# Designing a minibinder against a HEPN domain protein

The target is a HEPN domain-containing protein from Methanobacteriaceae, possibly a single domain of it. Its site is a mostly helical surface, with a hydrophobic patch bordered by charged and polar residues.

Target sequence: MSEIDEYMDKANDKLISAKALYDIGQFATSVSACYYCMFNTAKALLIIKGFKPKTHKGVISLFGQEYVLNDSFDRRISKYLSSTQSLRESADYEAVDNINENIAYDSIVNAELFMKEAKKFL

Starting binder, 75 residues: QRYTESEIVAELVELSPYIKKNPTAAGQEVIALFPRLFELEDEDEDEEEQEEREQEILRELAEALRAVREEAEAQ

Structure prediction before any mutation:
């Protein structure tokens, strides 16, 4: 199994987790799983181009440079990665969790769209 | 014993209806442990340490999910 396939399998597991966590009312945790779904998808795409970044910041920066700035990956869909990252960080930072059912549902849809867009390059 | 996230996720999917309807200690432990799989990793931690920490969390989840399954089957 290639390293690309391994990251895509991880992304799929995160999406399945996100849906199961949503179903049991764990909306903040579901959003976190959505973020890692998209994050692992971005890692798989970077490996296609021969990049192996070591940090979260490296993955985000290189994905933007290699897939988004050149208009290869849909810019609207690429923003789901950053917006979900912000949601996850907000939930971790604040005493009150503002992540509700609608936000988690939208995050799952966004993660699915992100994976669908990524599959164009696989 | 080493666990895969896929195995743990499959068990969560199967047991989620029971966990949703039955607020037991075992089910609550599963709920409490899952966020730990999604925590940001320490940037200074090497891959081996990260994998071993993940394996400890997966082991704890497997044990909690086994307890949930035993509860569900006892009904």

The binder's first helix initially lies along target Asp13 to Leu21, while its second sets Phe38 among target Lys14, Leu21, Thr29, Ser32, Ala33 and Tyr36. All structures and binding outcomes here are computed, and none has been tested experimentally. Each variant applies swaps to the baseline, the best binder so far.

## 1. Glu39Ala, Asp44Glu

With Glu39Ala and Asp44Glu, predicted binding improves. Ala39 only grazes target Tyr36, as the glutamate did, but the longer Glu44 reaches target Thr55. Binder Glu41 also gains a salt bridge to target Lys14 and contact with Tyr36. Either swap could be responsible, and both enter the baseline.

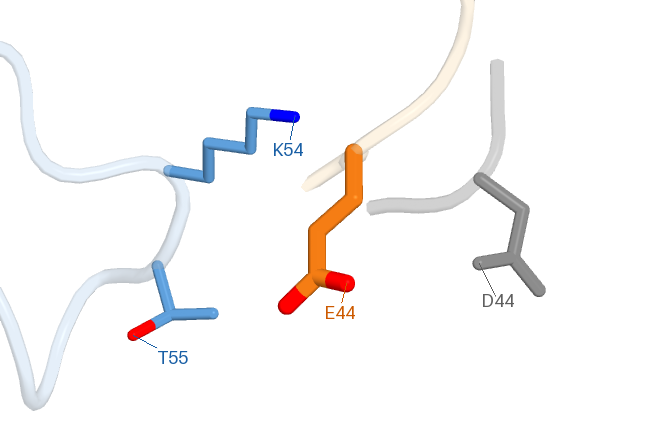
Asp44Glu near target Lys54 and Thr55, with the old binder overlaid on the new pose (old side chain gray, new orange, target blue). These views use one predicted model apiece and draw its polar contacts as dashes; only those that persist from model to model count as bonds in the text.

## 2. Leu12Ile, Phe38Leu, Glu41Arg

The Leu12Ile, Phe38Leu, Glu41Arg variant is predicted to bind far worse, and cannot be placed reliably. Leu12 had touched target Ala20. Likely liabilities are the loss of the broadly contacting Phe38 ring and a positive charge where Glu41 paired with target Lys14.

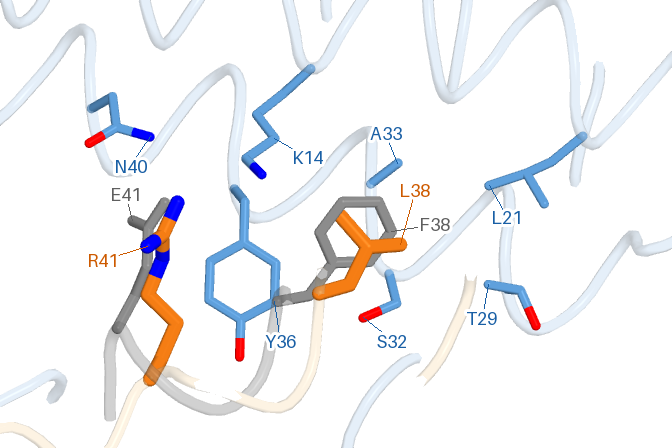
Phe38Leu and Glu41Arg with target Lys14, Leu21, Tyr36 and nearby residues.

## 3. Glu5Gln, Ser16Ala, Glu41Asp

By the model's reckoning, Glu5Gln, Ser16Ala and Glu41Asp make a weaker binder. Gln5 trades a salt bridge to target Lys14 for hydrogen bonds to Asp13 and Ser17. The binder shifts, leaving Ala16 and Asp41 without stable partners. Losing the charge pairing around target Lys14 may explain the decline.

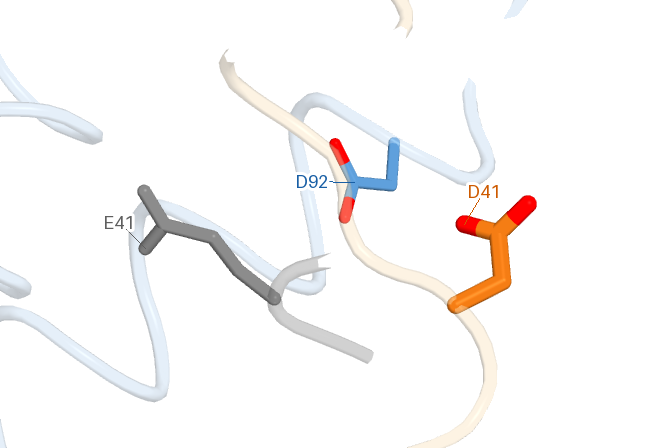
Glu41Asp and target Asp92, with the old binder overlaid on the new pose.

## 4. Glu44Asp, Gln55Glu

Were the binder to take on Glu44Asp and Gln55Glu, predicted binding would fall sharply. Asp44 only brushes target Thr55, and binder position 55 makes no lasting contact either way. The binder moves and its Glu41 leaves target Lys14 and Tyr36, but the small local changes do not explain why.

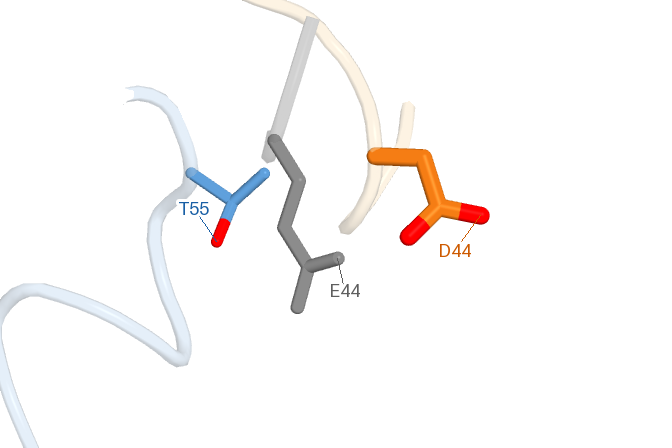
Glu44Asp beside target Thr55, with the old binder overlaid on the new pose.

## 5. Ile31Val, Glu41Gln, Glu44Arg

For Ile31Val, Glu41Gln and Glu44Arg, the prediction is about the same binding, so the baseline stays. Val31 keeps target Gln26 but loses Ile24, which binder Ser16 and Ile19 now cover, perhaps compensating. Gln41 holds target Lys14 by a hydrogen bond in place of the salt bridge, and Arg44 leaves target Thr55.

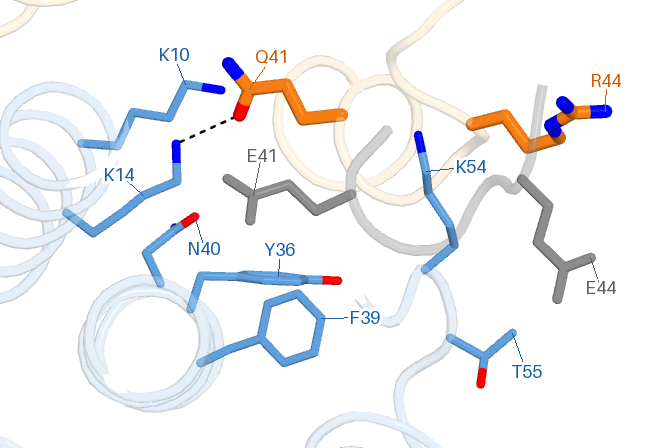
Glu41Gln and Glu44Arg with target Lys14, Tyr36, Thr55 and their neighbors.

## 6. Ser16Asn, Ala39Arg

The model rates Ser16Asn with Ala39Arg far weaker than the baseline. Asn16 leans more on target Ile24 than serine did, and Arg39 skims target Tyr36 and Asp92. The larger side chains may displace the binder, whose Ser6 and Leu12 lose target Asp13 and Ala20, respectively.

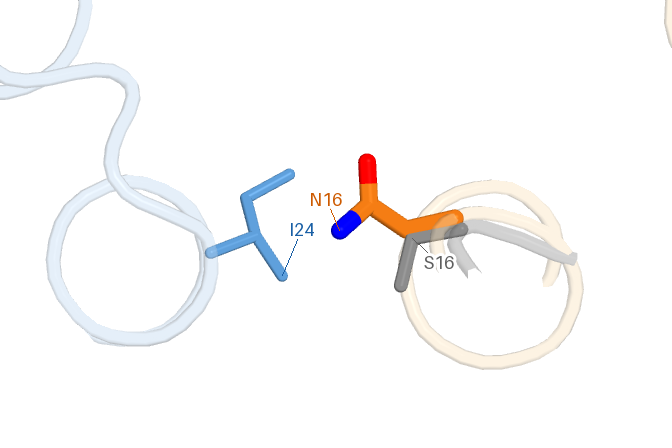
Ser16Asn beside target Ile24, with the old binder overlaid on the new pose.

## 7. Leu12Glu, Asp42Val

Adopting Leu12Glu and Asp42Val brings a large predicted loss, with no dependable binding position. Both look chemically mismatched. Glu12 puts a charge where leucine met target Ala20, and valine cannot replace Asp42's hydrogen bonds to target Tyr36 and His56 or its salt bridge to Arg88.

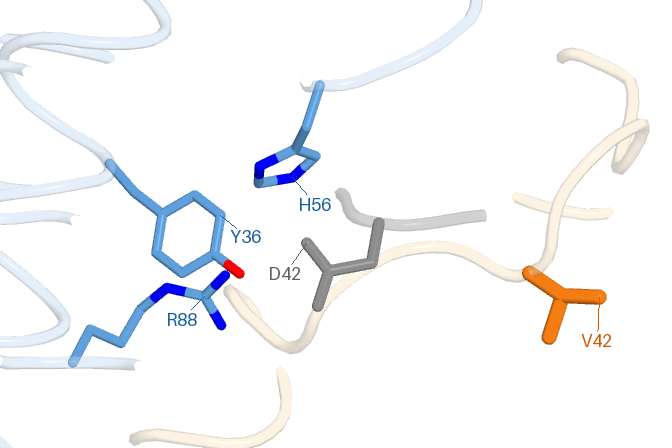
Asp42Val with target Tyr36, His56 and Arg88, the variant overlaid on the earlier pose.

## 8. Ile19Leu, Glu41Asp, Glu54Leu

The Ile19Leu, Glu41Asp, Glu54Leu variant is expected to bind better. Leu19 turns a glancing contact with target Ile24 into a firm one. Unlike in variant 3, Asp41 keeps target Lys14, Tyr36 and Asn40, and it adds a backbone hydrogen bond with Lys43. Position 54 stays off the interface. The swaps share the credit and form the new baseline.

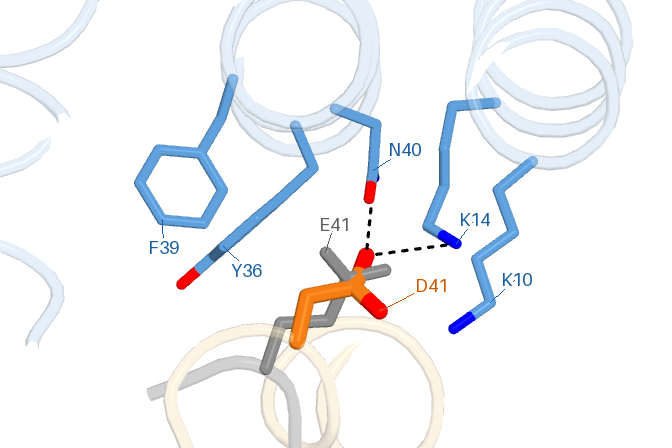
Glu41Asp among target Lys10, Lys14, Tyr36, Phe39 and Asn40.

## 9. Ser16Met, Phe34Pro, Phe38Tyr

As modelled, Ser16Met, Phe34Pro and Phe38Tyr give a weaker binder. Met16 retains target Ile24, but the binder slides. Pro34 meets target Gln26, and Tyr38 loses target Ser17 and Leu21 while gaining a backbone hydrogen bond with Arg88. Proline may distort the helix, or the added hydroxyl may reposition the ring.

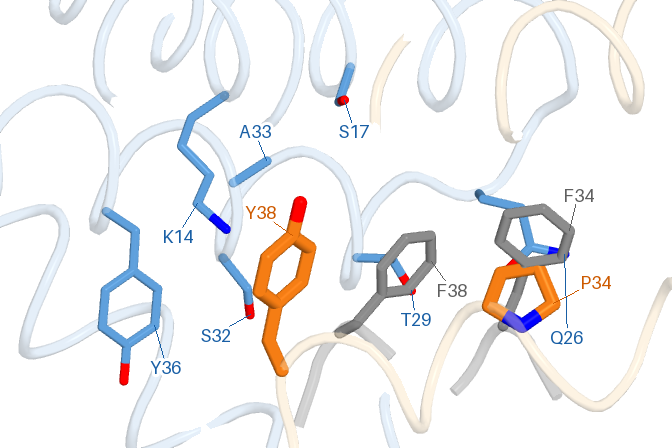
Phe38Tyr and Phe34Pro near target Gln26, Thr29 and Tyr36, with the old binder overlaid on the new pose.

## 10. Lys20Glu, Ala39Glu

Introducing Lys20Glu and Ala39Glu would greatly reduce predicted binding. Glu20 gives up lysine's contact with target Ile24, and Glu39 merely grazes target Arg88 as the binder moves. Lysine's long hydrocarbon stem plausibly suits Ile24 better, though restoring the starting Glu39 could also contribute.

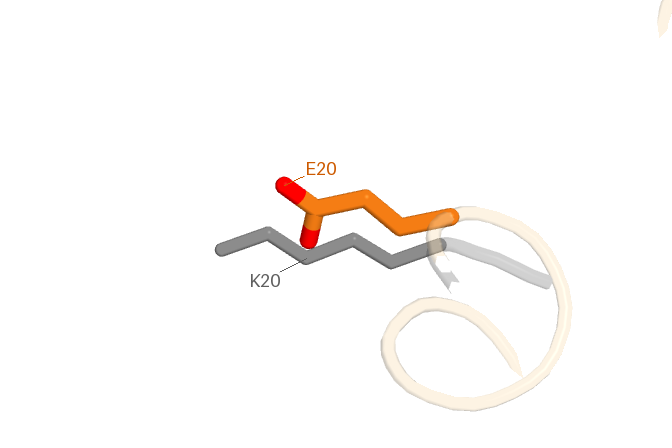
Lys20Glu, with the old binder overlaid on the new pose and no target residue close enough to draw.

## 11. Val9Thr, Phe38Arg, Asp41Glu

The Val9Thr, Phe38Arg, Asp41Glu variant is predicted to bind much worse. Thr9 keeps target Ile16 and adds a hydrogen bond to Ser17, while Glu41 keeps target Lys14 but loses Asn40 and Lys43. Arg38 is the likeliest cause: it abandons phenylalanine's pocket to pair with target Asp92, close to the like-charged Arg88.

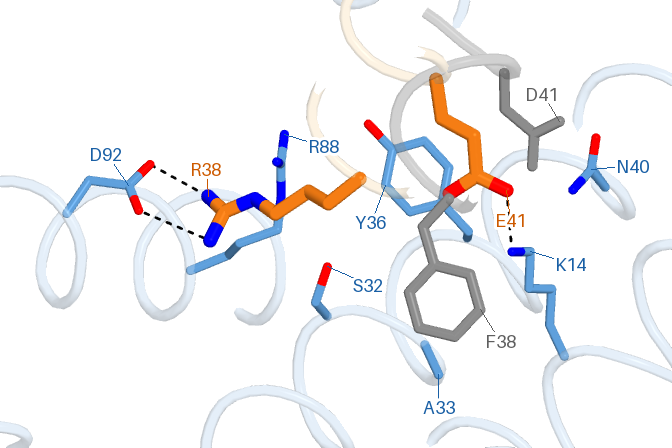
Phe38Arg and Asp41Glu with target Lys14, Tyr36, Arg88, Asp92 and nearby residues.

## 12. Glu5Tyr, Leu19Met, Ile31Phe

By the model's estimate, Glu5Tyr, Leu19Met and Ile31Phe weaken binding. Tyr5 hydrogen-bonds to target Ser17 but forfeits the Lys14 salt bridge, and Met19 keeps target Ile24. Phe31 spreads onto target Leu21 and Ile24 while binder Phe38 loses Leu21, which suggests the rings compete.

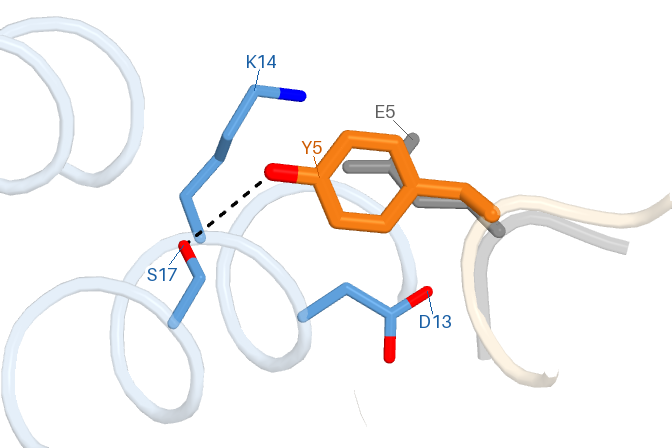
Glu5Tyr with target Asp13, Lys14 and Ser17.

## 13. Ser6Lys, Asp41Leu

With Ser6Lys and Asp41Leu, predicted binding declines. Lys6 replaces a hydrogen bond to target Asp13 with salt bridges to Asp9 and Asp13. Leu41 keeps target Tyr36 but cannot make aspartate's polar links to Lys14 and Asn40, a loss that may outweigh the new charge pairs.

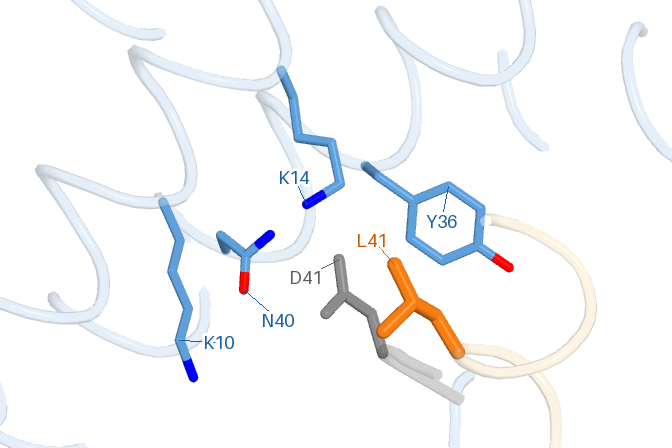
Asp41Leu with target Lys10, Lys14, Tyr36 and Asn40.

## 14. Glu5Gln, Val13Ile, Lys20Arg

For Glu5Gln, Val13Ile and Lys20Arg, the model predicts far worse binding. Ile13 settles against target Ala20, and Arg20 reaches target Asp23 as well as Ile24. Gln5 again lacks the salt bridge to target Lys14, a plausible cost, though the contacts do not account for so large a drop.

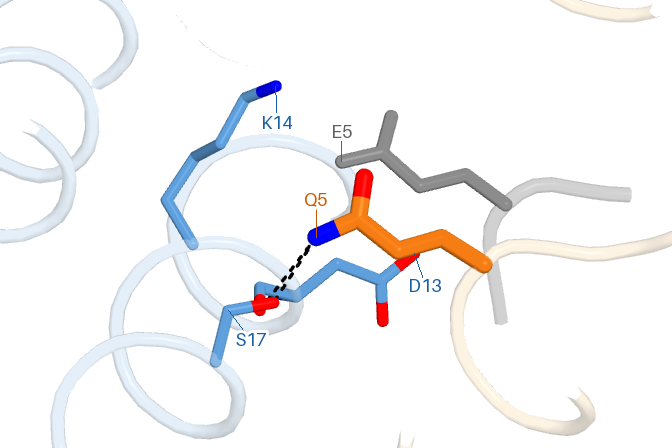
Glu5Gln with target Asp13, Lys14 and Ser17.

## 15. Leu19Ile, Phe34Met, Asp41Glu

The model judges the Leu19Ile, Phe34Met, Asp41Glu variant a stronger binder. Ile19 holds target Ile24, and flexible Met34 rests against target Leu21, where phenylalanine only skimmed Ser17 and Thr29. The longer Glu41 loses target Lys43 but pairs with both Lys10 and Lys14. Either new contact may help, and all three swaps carry forward.

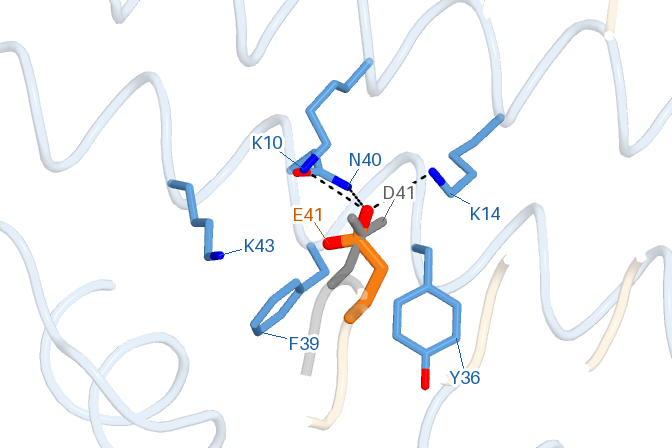
Asp41Glu among target Lys10, Lys14, Tyr36, Phe39, Asn40 and Lys43.

## 16. Lys20Glu, Ile31Asn, Glu41Gln

Were Lys20Glu, Ile31Asn and Glu41Gln added, predicted binding would drop steeply. In the displaced binder, Glu20 hardly reaches target Ile24, Asn31 leaves target Ile24 and Gln26, and Gln41 loses the target lysines. Since variant 5 tolerated Gln41, the polar swaps around target Ile24 are the stronger suspects.

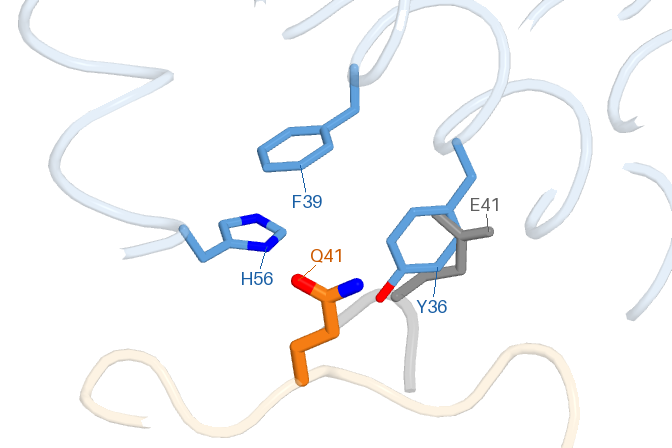
Glu41Gln near target Tyr36, Phe39 and His56, with the old binder overlaid on the new pose.

## 17. Glu14Tyr, Ile31Val, Glu44Asp

The Glu14Tyr, Ile31Val, Glu44Asp variant is expected to bind about as well as the baseline, which stays. Position 14 remains off the interface, Val31 again keeps target Gln26 without Ile24, and Asp44 loses only a faint touch on target Lys54. Shortening residue 44 therefore seems insufficient to explain variant 4.

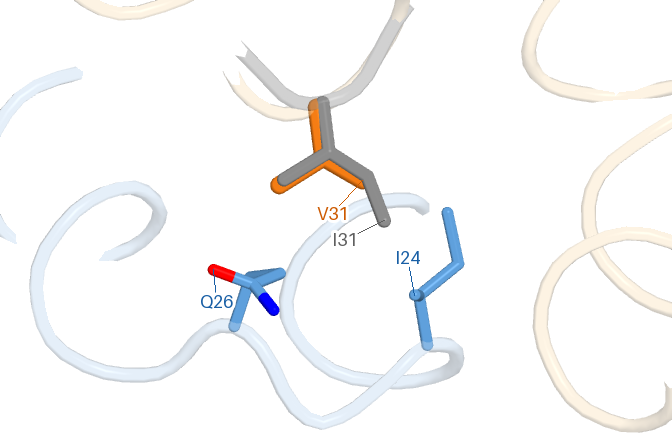
Ile31Val with target Ile24 and Gln26.

## 18. Ser6Ala, Ile31Leu

In the model, Ser6Ala with Ile31Leu is a much weaker binder. Ala6 loses serine's hydrogen bonding to target Asp13, and binder Val9 and Leu12 leave target Ile16 and Ala20. Leu31 loses target Ile24 and scarcely meets Gln26. Either the missing hydroxyl or the altered branching could be responsible.

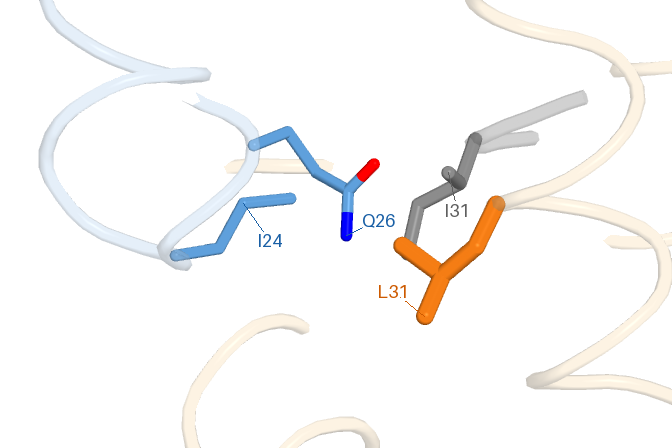
Ile31Leu with target Ile24 and Gln26.

## The final design

Variant 15 is the best overall, with a confidently modelled interface and far better predicted binding than the start. Its net swaps are Phe34Met, Glu39Ala, Asp44Glu and Glu54Leu.

Final sequence: QRYTESEIVAELVELSPYIKKNPTAAGQEVIALMPRLFALEDEEEDEEEQEERLQEILRELAEALRAVREEAEAQ

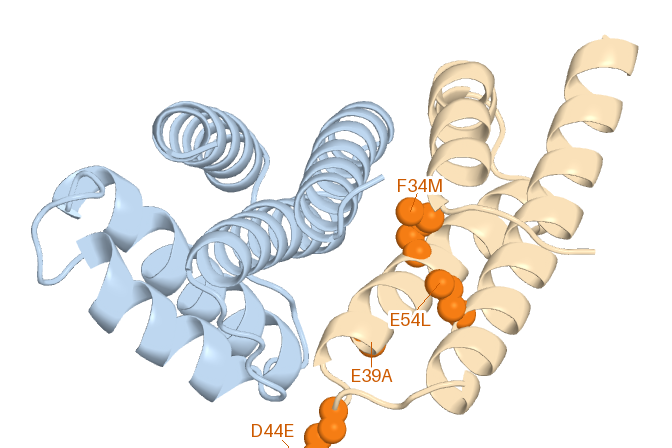
The final complex, with the target pale blue, the binder pale orange and side chains that differ from the start as orange spheres.

## What the target wants

Because the swaps came in groups, preferences at single positions are inferences. The predictions favor a hydrophobic center, with binder Phe38 between target Leu21 and Tyr36, Met34 against target Leu21, and Pro35 against target Thr29. Binder Val9 and Leu12 cover target Ile16 and Ala20. Near target Ile24 and Gln26, the binder does well with Ser16, isoleucine or leucine at 19, Lys20, and isoleucine or valine at 31.

Around that center, the predictions favor matched polar groups: binder Glu5 and an acid at 41 for target Lys14, binder Ser6 for target Asp13, and binder Asp42 for target Tyr36, His56 and Arg88. A small residue at binder position 39 accompanies every gain, while position 44 appears tolerant.

The changes to avoid in the binder are replacing Phe38, putting acids at 12 or 20, and removing the polar groups at 6, 41 or 42. New contacts seldom make up for disturbing these positions in the predictions.